# Shaping a minibinder against FabZ

The target, bacterial 3-hydroxyacyl-[acyl-carrier-protein] dehydratase FabZ: MSEPYDIARVLEALPHRYPLLLVDRVAELEKGKRIRAIKAVTMNEQFFQGHFPGRPIMPGVLQIEALAQASGILGIETLDLAGTGKLVYFMAIESAKFRAPVEPGCLLELESEFVQQRSKICKFACKASVEGKVTCEVGITAMIADS

The starting 76-residue minibinder: GYEYEQDFRGLFKYLSRPAIIAYGIEHEYLFLRFGERAAERFAREVHRRARTVPIAPKVEALFRRAVARAERERRQ

The site includes a target strand around A96 and F98, which pairs with the backbone of binder Y4 and Q6. The binder's next loop sets F8 and F12 against nonpolar target residues, including I64, F90 and I93. Its first helix lies across target H51, F52, P59 and G60.

All structures and binding effects here are computed predictions, not measurements. Each design modifies the parent sequence, meaning the best one so far. Residues belong to the binder unless marked as the target's.

## The loops and helices

What happens with Y2F, E3V, F8L and E28L?

Result: The modelled interaction gets much weaker, and no reliable pose emerges. In the parent, Y2 and E3 rest on target R99 to P101, F8 meets target V61, I64, I93 and A96, and E28 hydrogen-bonds to target H51 and the G60 backbone. Leucine cannot make those side-chain bonds and is smaller than phenylalanine, so either leucine could be costly.

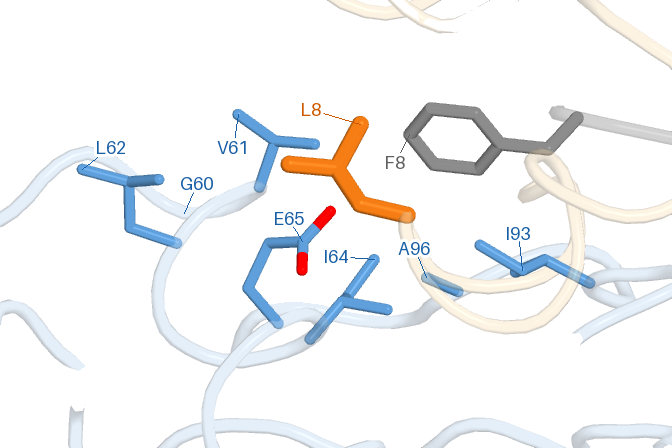
F8L is laid onto the parent's pose, with the old side chain gray, the new orange, and target residues including V61, I64 and I93 blue. Here and below, any dashes link polar atoms that lie close in one sampled model; some don't hold up in repeat predictions, and the text doesn't count them.

How do R9P, F12W, R17M and E28A fare?

Result: This design is far inferior by the score, and its placement is uncertain. It gives up the charge that pairs R17 with target E65, along with E28's hydrogen-bonding group. Proline and tryptophan may also distort the loop lying along target F90 to E94.

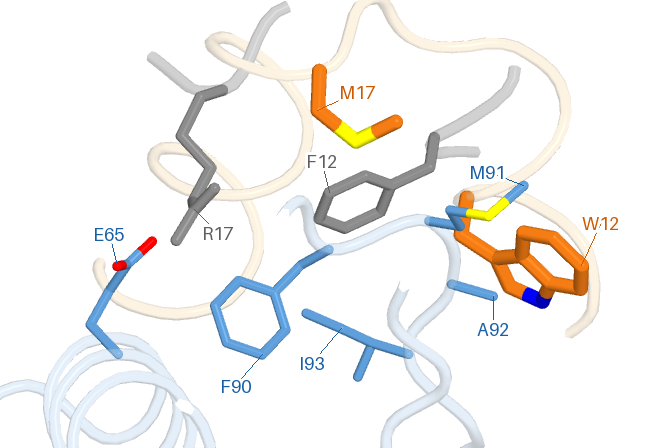
F12W and R17M are overlaid on the parent's pose near target E65 and F90 to I93.

What follows from F31H, H47R, T52S and P57A?

Result: These changes are predicted to destabilize the complex. None of these positions holds a steady target contact before or after, although Q6 loses a hydrogen bond to target S95. An indirect effect through the binder's fold is possible.

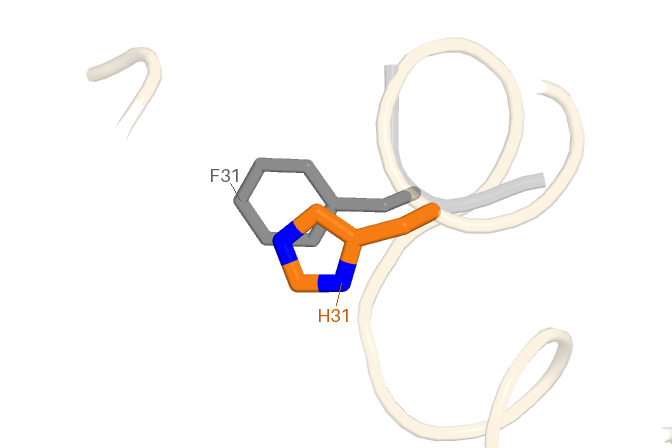
F31H is shown, with no target residue near enough to draw.

What do Q6I, I21F, G24A and E26G do?

Result: The modelled interaction gets stronger, and this becomes the parent sequence. I6, whose branched side chain suits a strand, keeps the backbone bond to target A96 and the contact with target F98. In the first helix, positions that only grazed the surface now rest on it: F21 on target V61 and L62, and A24 on target V61. G26 makes no steady contact.

Elsewhere, E5 gains a hydrogen bond to target S95, while F8 leaves target V61 and gains a backbone bond to target E94. Fuller nonpolar packing and longer strand pairing plausibly help, but no single change can take the credit.

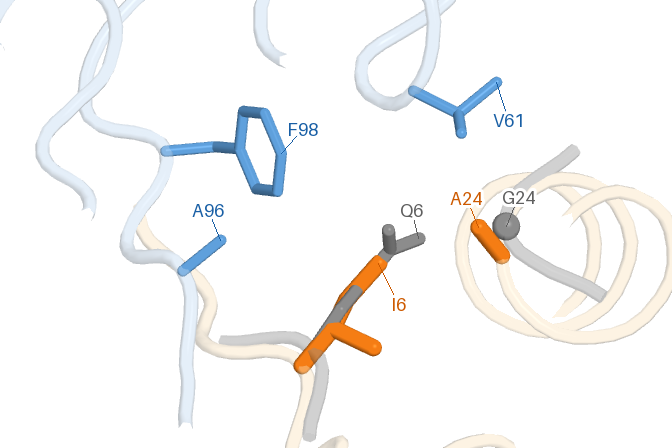
Q6I and G24A appear with target V61, A96 and F98.

## The strand and its neighbours

How does the new parent respond to E3D, D7N, R17P and A50I?

Result: The score is essentially unchanged, so the parent stays. D3 keeps the salt bridge to target R99, with less packing, and N7 skims target E94 and S95 as D7 does. Proline removes only a glancing contact between R17 and target F90, while position 50 stays off the interface.

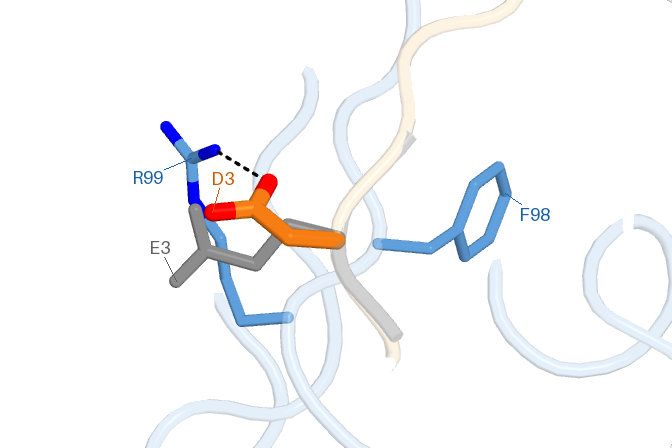
E3D is shown beside target F98 and R99.

What is the effect of F8E, R9N, F21R and E28N?

Result: They are predicted to destabilize the complex greatly, leaving no dependable pose. Charges replace the rings that cover target I64 and I93 (F8) and target V61 and L62 (F21), and burying charge on nonpolar surfaces is usually expensive. R9's packing on target E94 and E28's hydrogen bonds are also at risk.

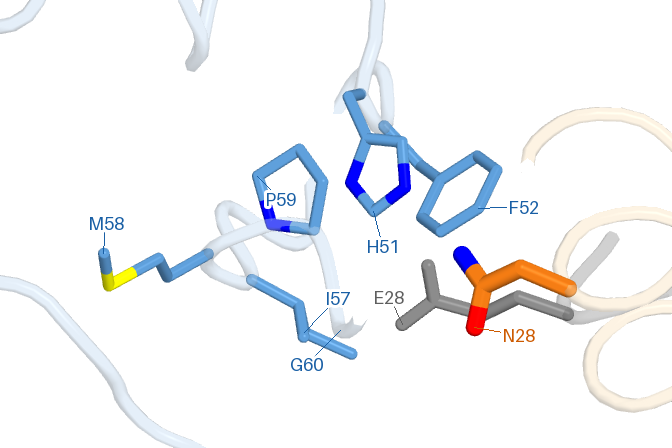
E28N is laid onto the parent's pose near target H51, P59 and G60.

Where do E5D, R9D, F12L and I25V lead?

Result: The design is far inferior by the score and cannot be placed reliably. Shorter side chains may fail to reach the parent's partners: target S95 and K97 for E5, target F90 to I93 for F12, and target P59 and V61 for I25. D9 could also repel target E94.

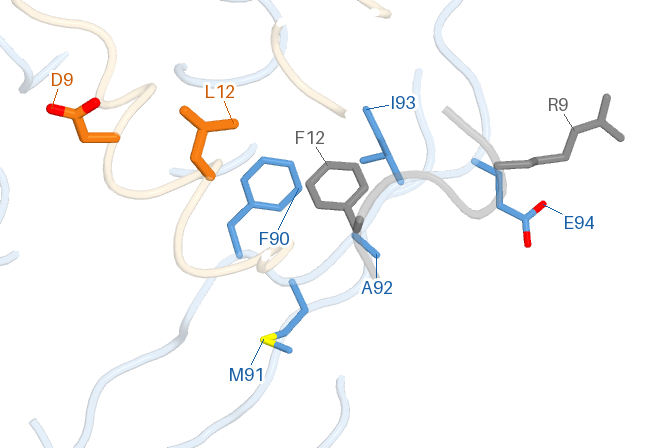
F12L and R9D are overlaid on the parent's pose along target F90 to E94.

How do Y4W, I6M, F12W and L32T compare with the parent?

Result: The modelled interaction gets weaker. W4 and M6 preserve the strand pairing, and T32 still meets target F52. However, W12 keeps only target A92 from the stretch that F12 covers, and E28 now touches target H51 without hydrogen-bonding to it. A larger ring does not necessarily cover more of the target.

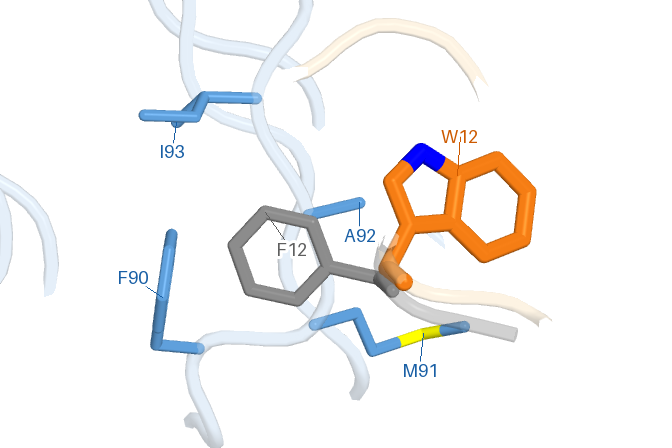
F12W appears with target F90, M91, A92 and I93.

What comes of pairing E3V with I6W?

Result: A large destabilization of the complex is predicted. V3 loses the salt bridge to target R99. W6 keeps its strand contacts and reaches target G60, V61 and I64, but F8 loses target I64, F12 loses target F90, and E5 loses its bond to target S95. Tryptophan may be gaining ground by displacing its neighbours.

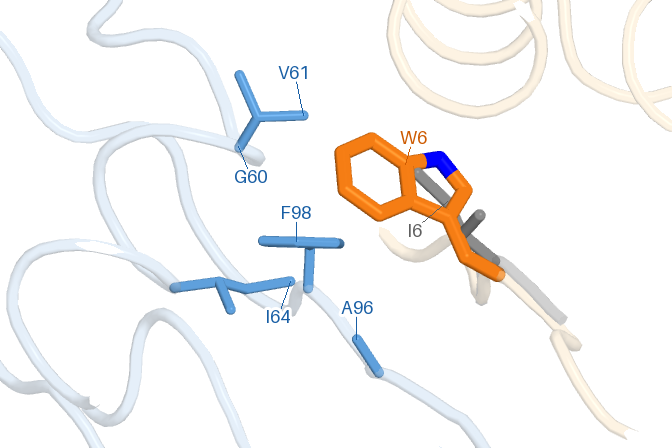
I6W is shown among target G60, V61, I64, A96 and F98.

## The helices and the rim of the site

What happens with E36R and K58E?

Result: This design is superior by the score, and both changes carry forward. These positions, in the second and third helices, have no steady target contact in either version, so contacts do not explain the gain. The charge reversals may alter electrostatics within the binder.

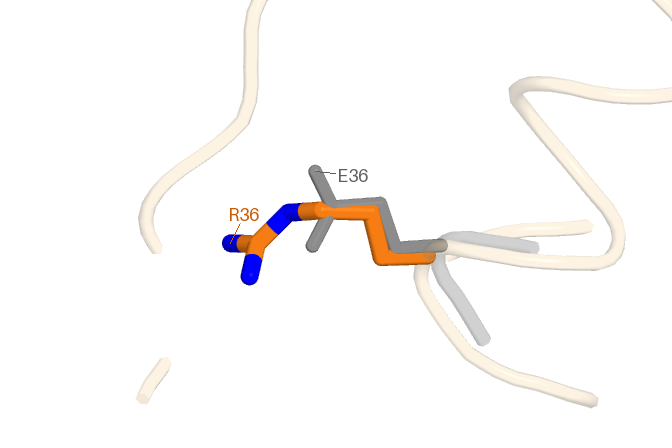
E36R is shown, with no target residue within drawing range.

How do E3D, R9D, I25Y and L32V fare?

Result: The modelled interaction gets weaker. Y25 keeps target P59 but trades target V61 for H51, and V32 still touches target F52. This time D3 loses the salt bridge to target R99. D9 loses its backbone bond and packing with target E94, as might be expected of like charges.

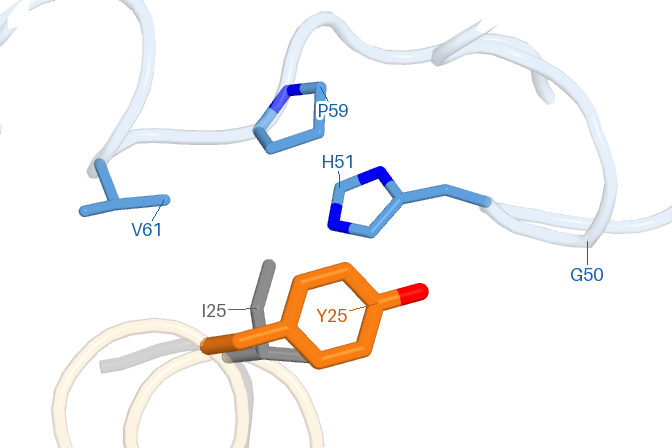
I25Y appears with target G50, H51, P59 and V61.

## The strand and the first helix

What do Y4H, E5D, I6Y and R17E do?

Result: They are predicted to destabilize the complex severely, and the pose is unresolved. In the parent, R17 only grazes target F90, whereas Y4, E5 and I6 hold the strand against target S95 to F98. Those strand changes are the likelier cause, since even backbone pairing needs side chains that fit.

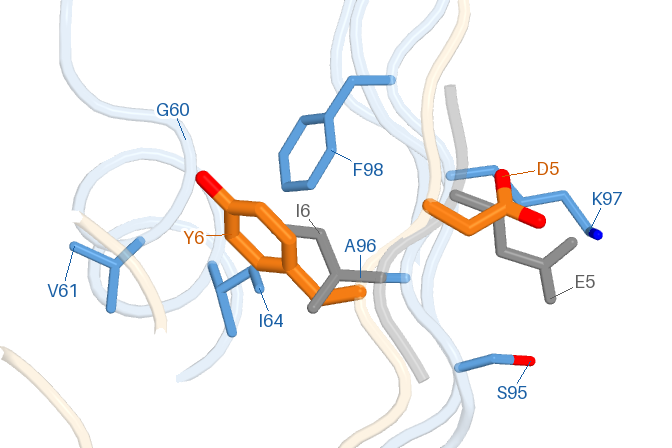
I6Y and E5D are shown with target V61, I64 and S95 to F98.

What follows from E5L and L32F?

Result: The modelled interaction gets much weaker. L5 still rests on target S95, but loses the hydrogen bond to it and the contact with target K97. F32 keeps target F52 and adds target I57. Removing an acid beside serine and lysine is a plausible cost, though the bulkier F32 may contribute.

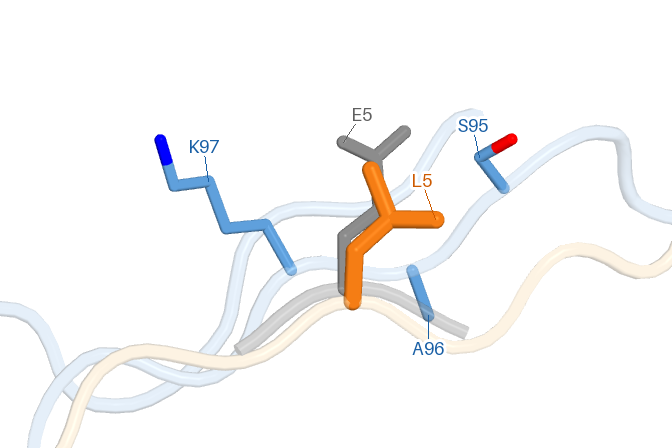
E5L appears beside target S95, A96 and K97.

How does the parent respond to E3L, I6V, R9D and E28K?

Result: By the score this design is far inferior, with no trustworthy pose. L3 cannot form a salt bridge with target R99, V6 offers target F98 less surface, and D9 brings an acid toward target E94. Lysine also cannot accept hydrogen bonds, as E28 probably does from target H51 and G60.

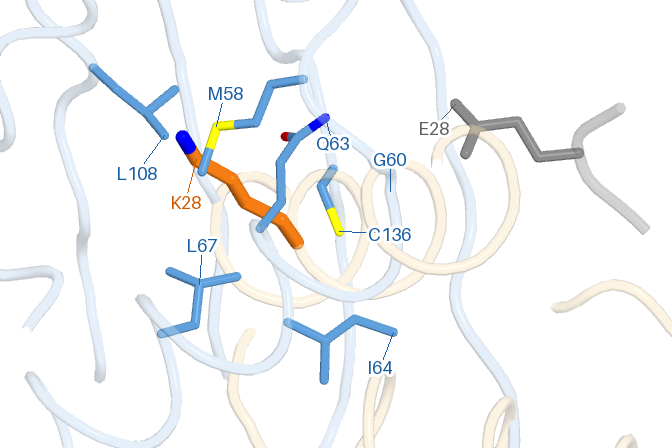
E28K is laid onto the parent's pose near target M58, G60, Q63 and I64.

What is the effect of Y2F, F8I, E28W and Y29W?

Result: The modelled interaction weakens sharply, and the binder's position is uncertain. Y2 normally lies on target R99 to P101, F8 on target I64 and I93, and Y29 on target F52. All change shape or polarity while a bulky ring replaces E28's carboxylate, so the causes cannot be separated.

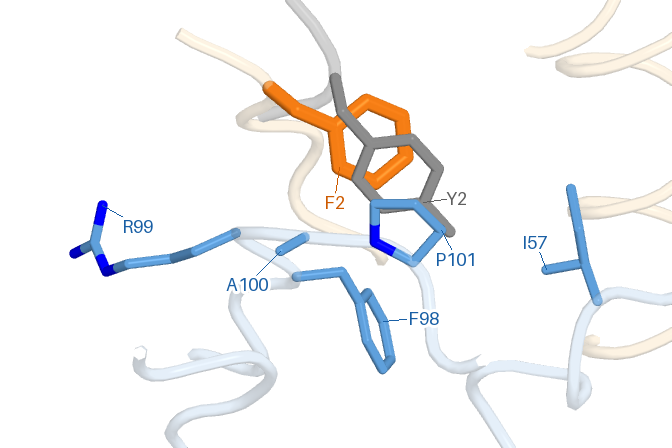
Y2F is shown with target I57 and F98 to P101.

## Where the strand meets the loop

Where do E3I, D7K, F8M and F12V lead?

Result: The complex is predicted to be much less stable. I3 loses the salt bridge to target R99, while K7 remains peripheral. M8 keeps its backbone bond and target I93 but loses target I64, and V12 merely brushes target M91. These side chains apparently cannot fill the space that the rings occupy.

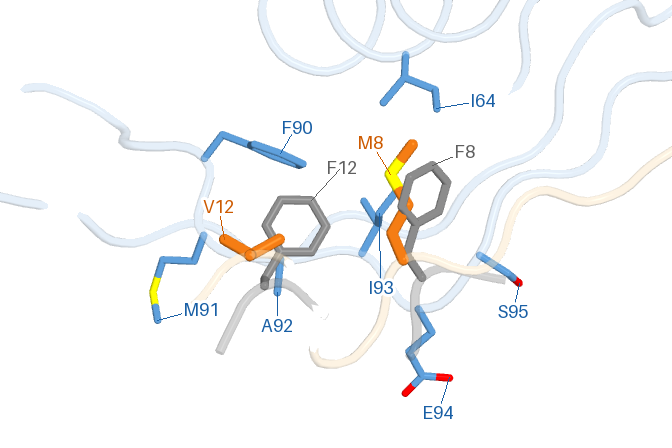
F8M and F12V appear with target I64 and F90 to S95.

How do Y2M, R9Y, F12Y and F21L compare with the parent?

Result: The design is inferior by the score. Y9 holds target E94, Y12 covers target F90 to I93, and L21 still meets target V61. But M2 retains only target P101, F8 shifts off target I64, and A24 loses target V61. These scattered packing losses may add up.

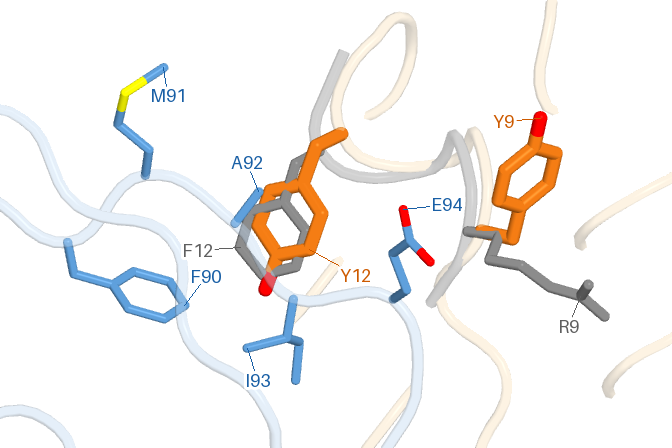
F12Y and R9Y are shown along target F90 to E94.

What comes of pairing D7S with F8W?

Result: The modelled interaction gets much weaker. S7 stays peripheral, while W8 keeps F8's contacts and adds target S95 and A96. R9 exchanges packing on target E94 for a salt bridge. The contacts do not explain the loss, although strain from the larger ring is conceivable.

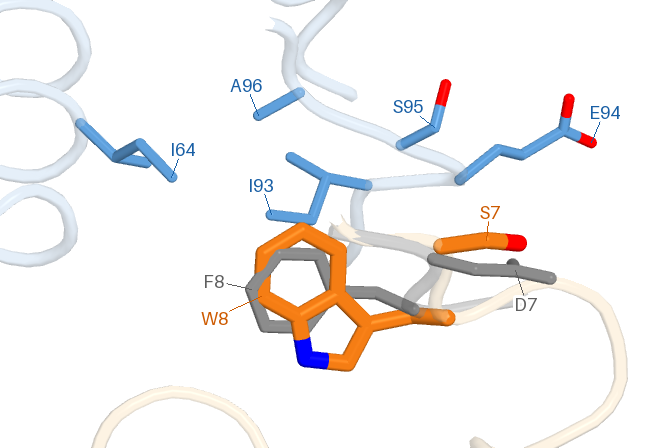
F8W and D7S appear with target I64 and I93 to A96.

What happens with D7N, R33E, R65E and R69L?

Result: These changes are predicted to stabilize the complex, and all are kept. N7 still only skims target E94 and S95, and the changed helix positions make no steady target contact. Nearby, F8 gains contact with target S95 and R9 forms a salt bridge with target E94. That bridge also appears in rejected designs, so it is not a sufficient explanation, and altered surface charge may contribute.

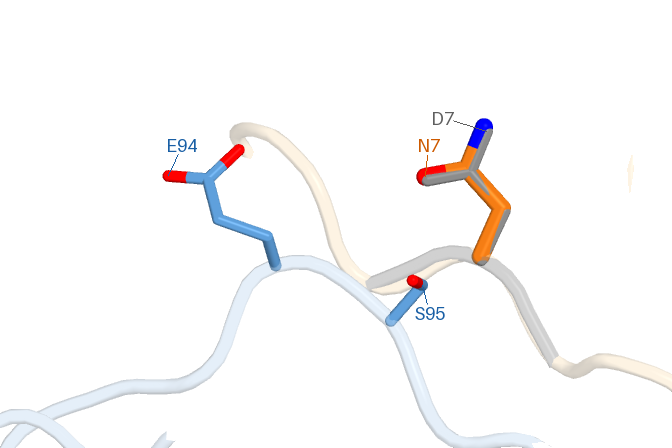
D7N is shown beside target E94 and S95.

## The whole interface

This last design is the best overall and far superior to the start by the score. It carries Q6I, D7N, I21F, G24A, E26G, R33E, E36R, K58E, R65E and R69L, and its interface is predicted with confidence.

Its sequence: GYEYEINFRGLFKYLSRPAIFAYAIGHEYLFLEFGRRAAERFAREVHRRARTVPIAPEVEALFREAVALAERERRQ

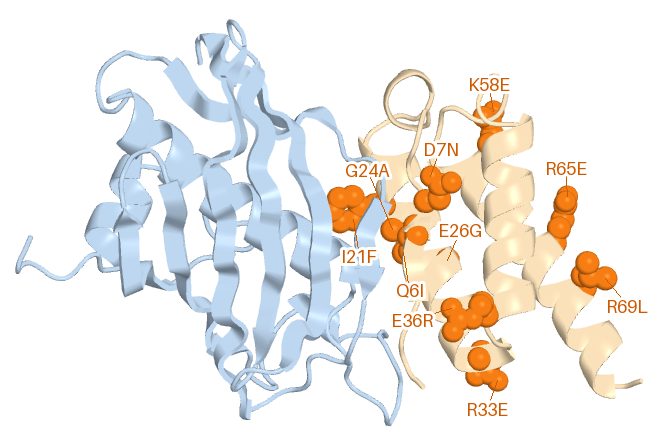
The final complex shows the target in pale blue and the binder in pale orange, with side chains that differ from the start as orange spheres.

The predictions favor backbone pairing from Y4, I6, F8 and R9 to target F98, A96 and E94. Complementary polar side chains accompany it: an acid at position 3 for target R99, glutamate at 5 for target S95 and K97, and arginine at 9 for target E94. They also favor tyrosine at 2 over target A100 and P101, and phenylalanine at 8 and 12 against target I64 and F90 to I93.

On the first helix, the favored pattern is nonpolar F21, A24 and I25 around target V61, with Y29 and L32 on target F52. Glutamate at 28 bonds to target H51 and G60, and every design replacing it lacks a reliable pose.

Because changes always come in groups, these preferences are inferences. The predictions argue against charges on the nonpolar patches, an acid at 9, tryptophan at 6, 8 or 12, and smaller side chains in place of F8 or F12.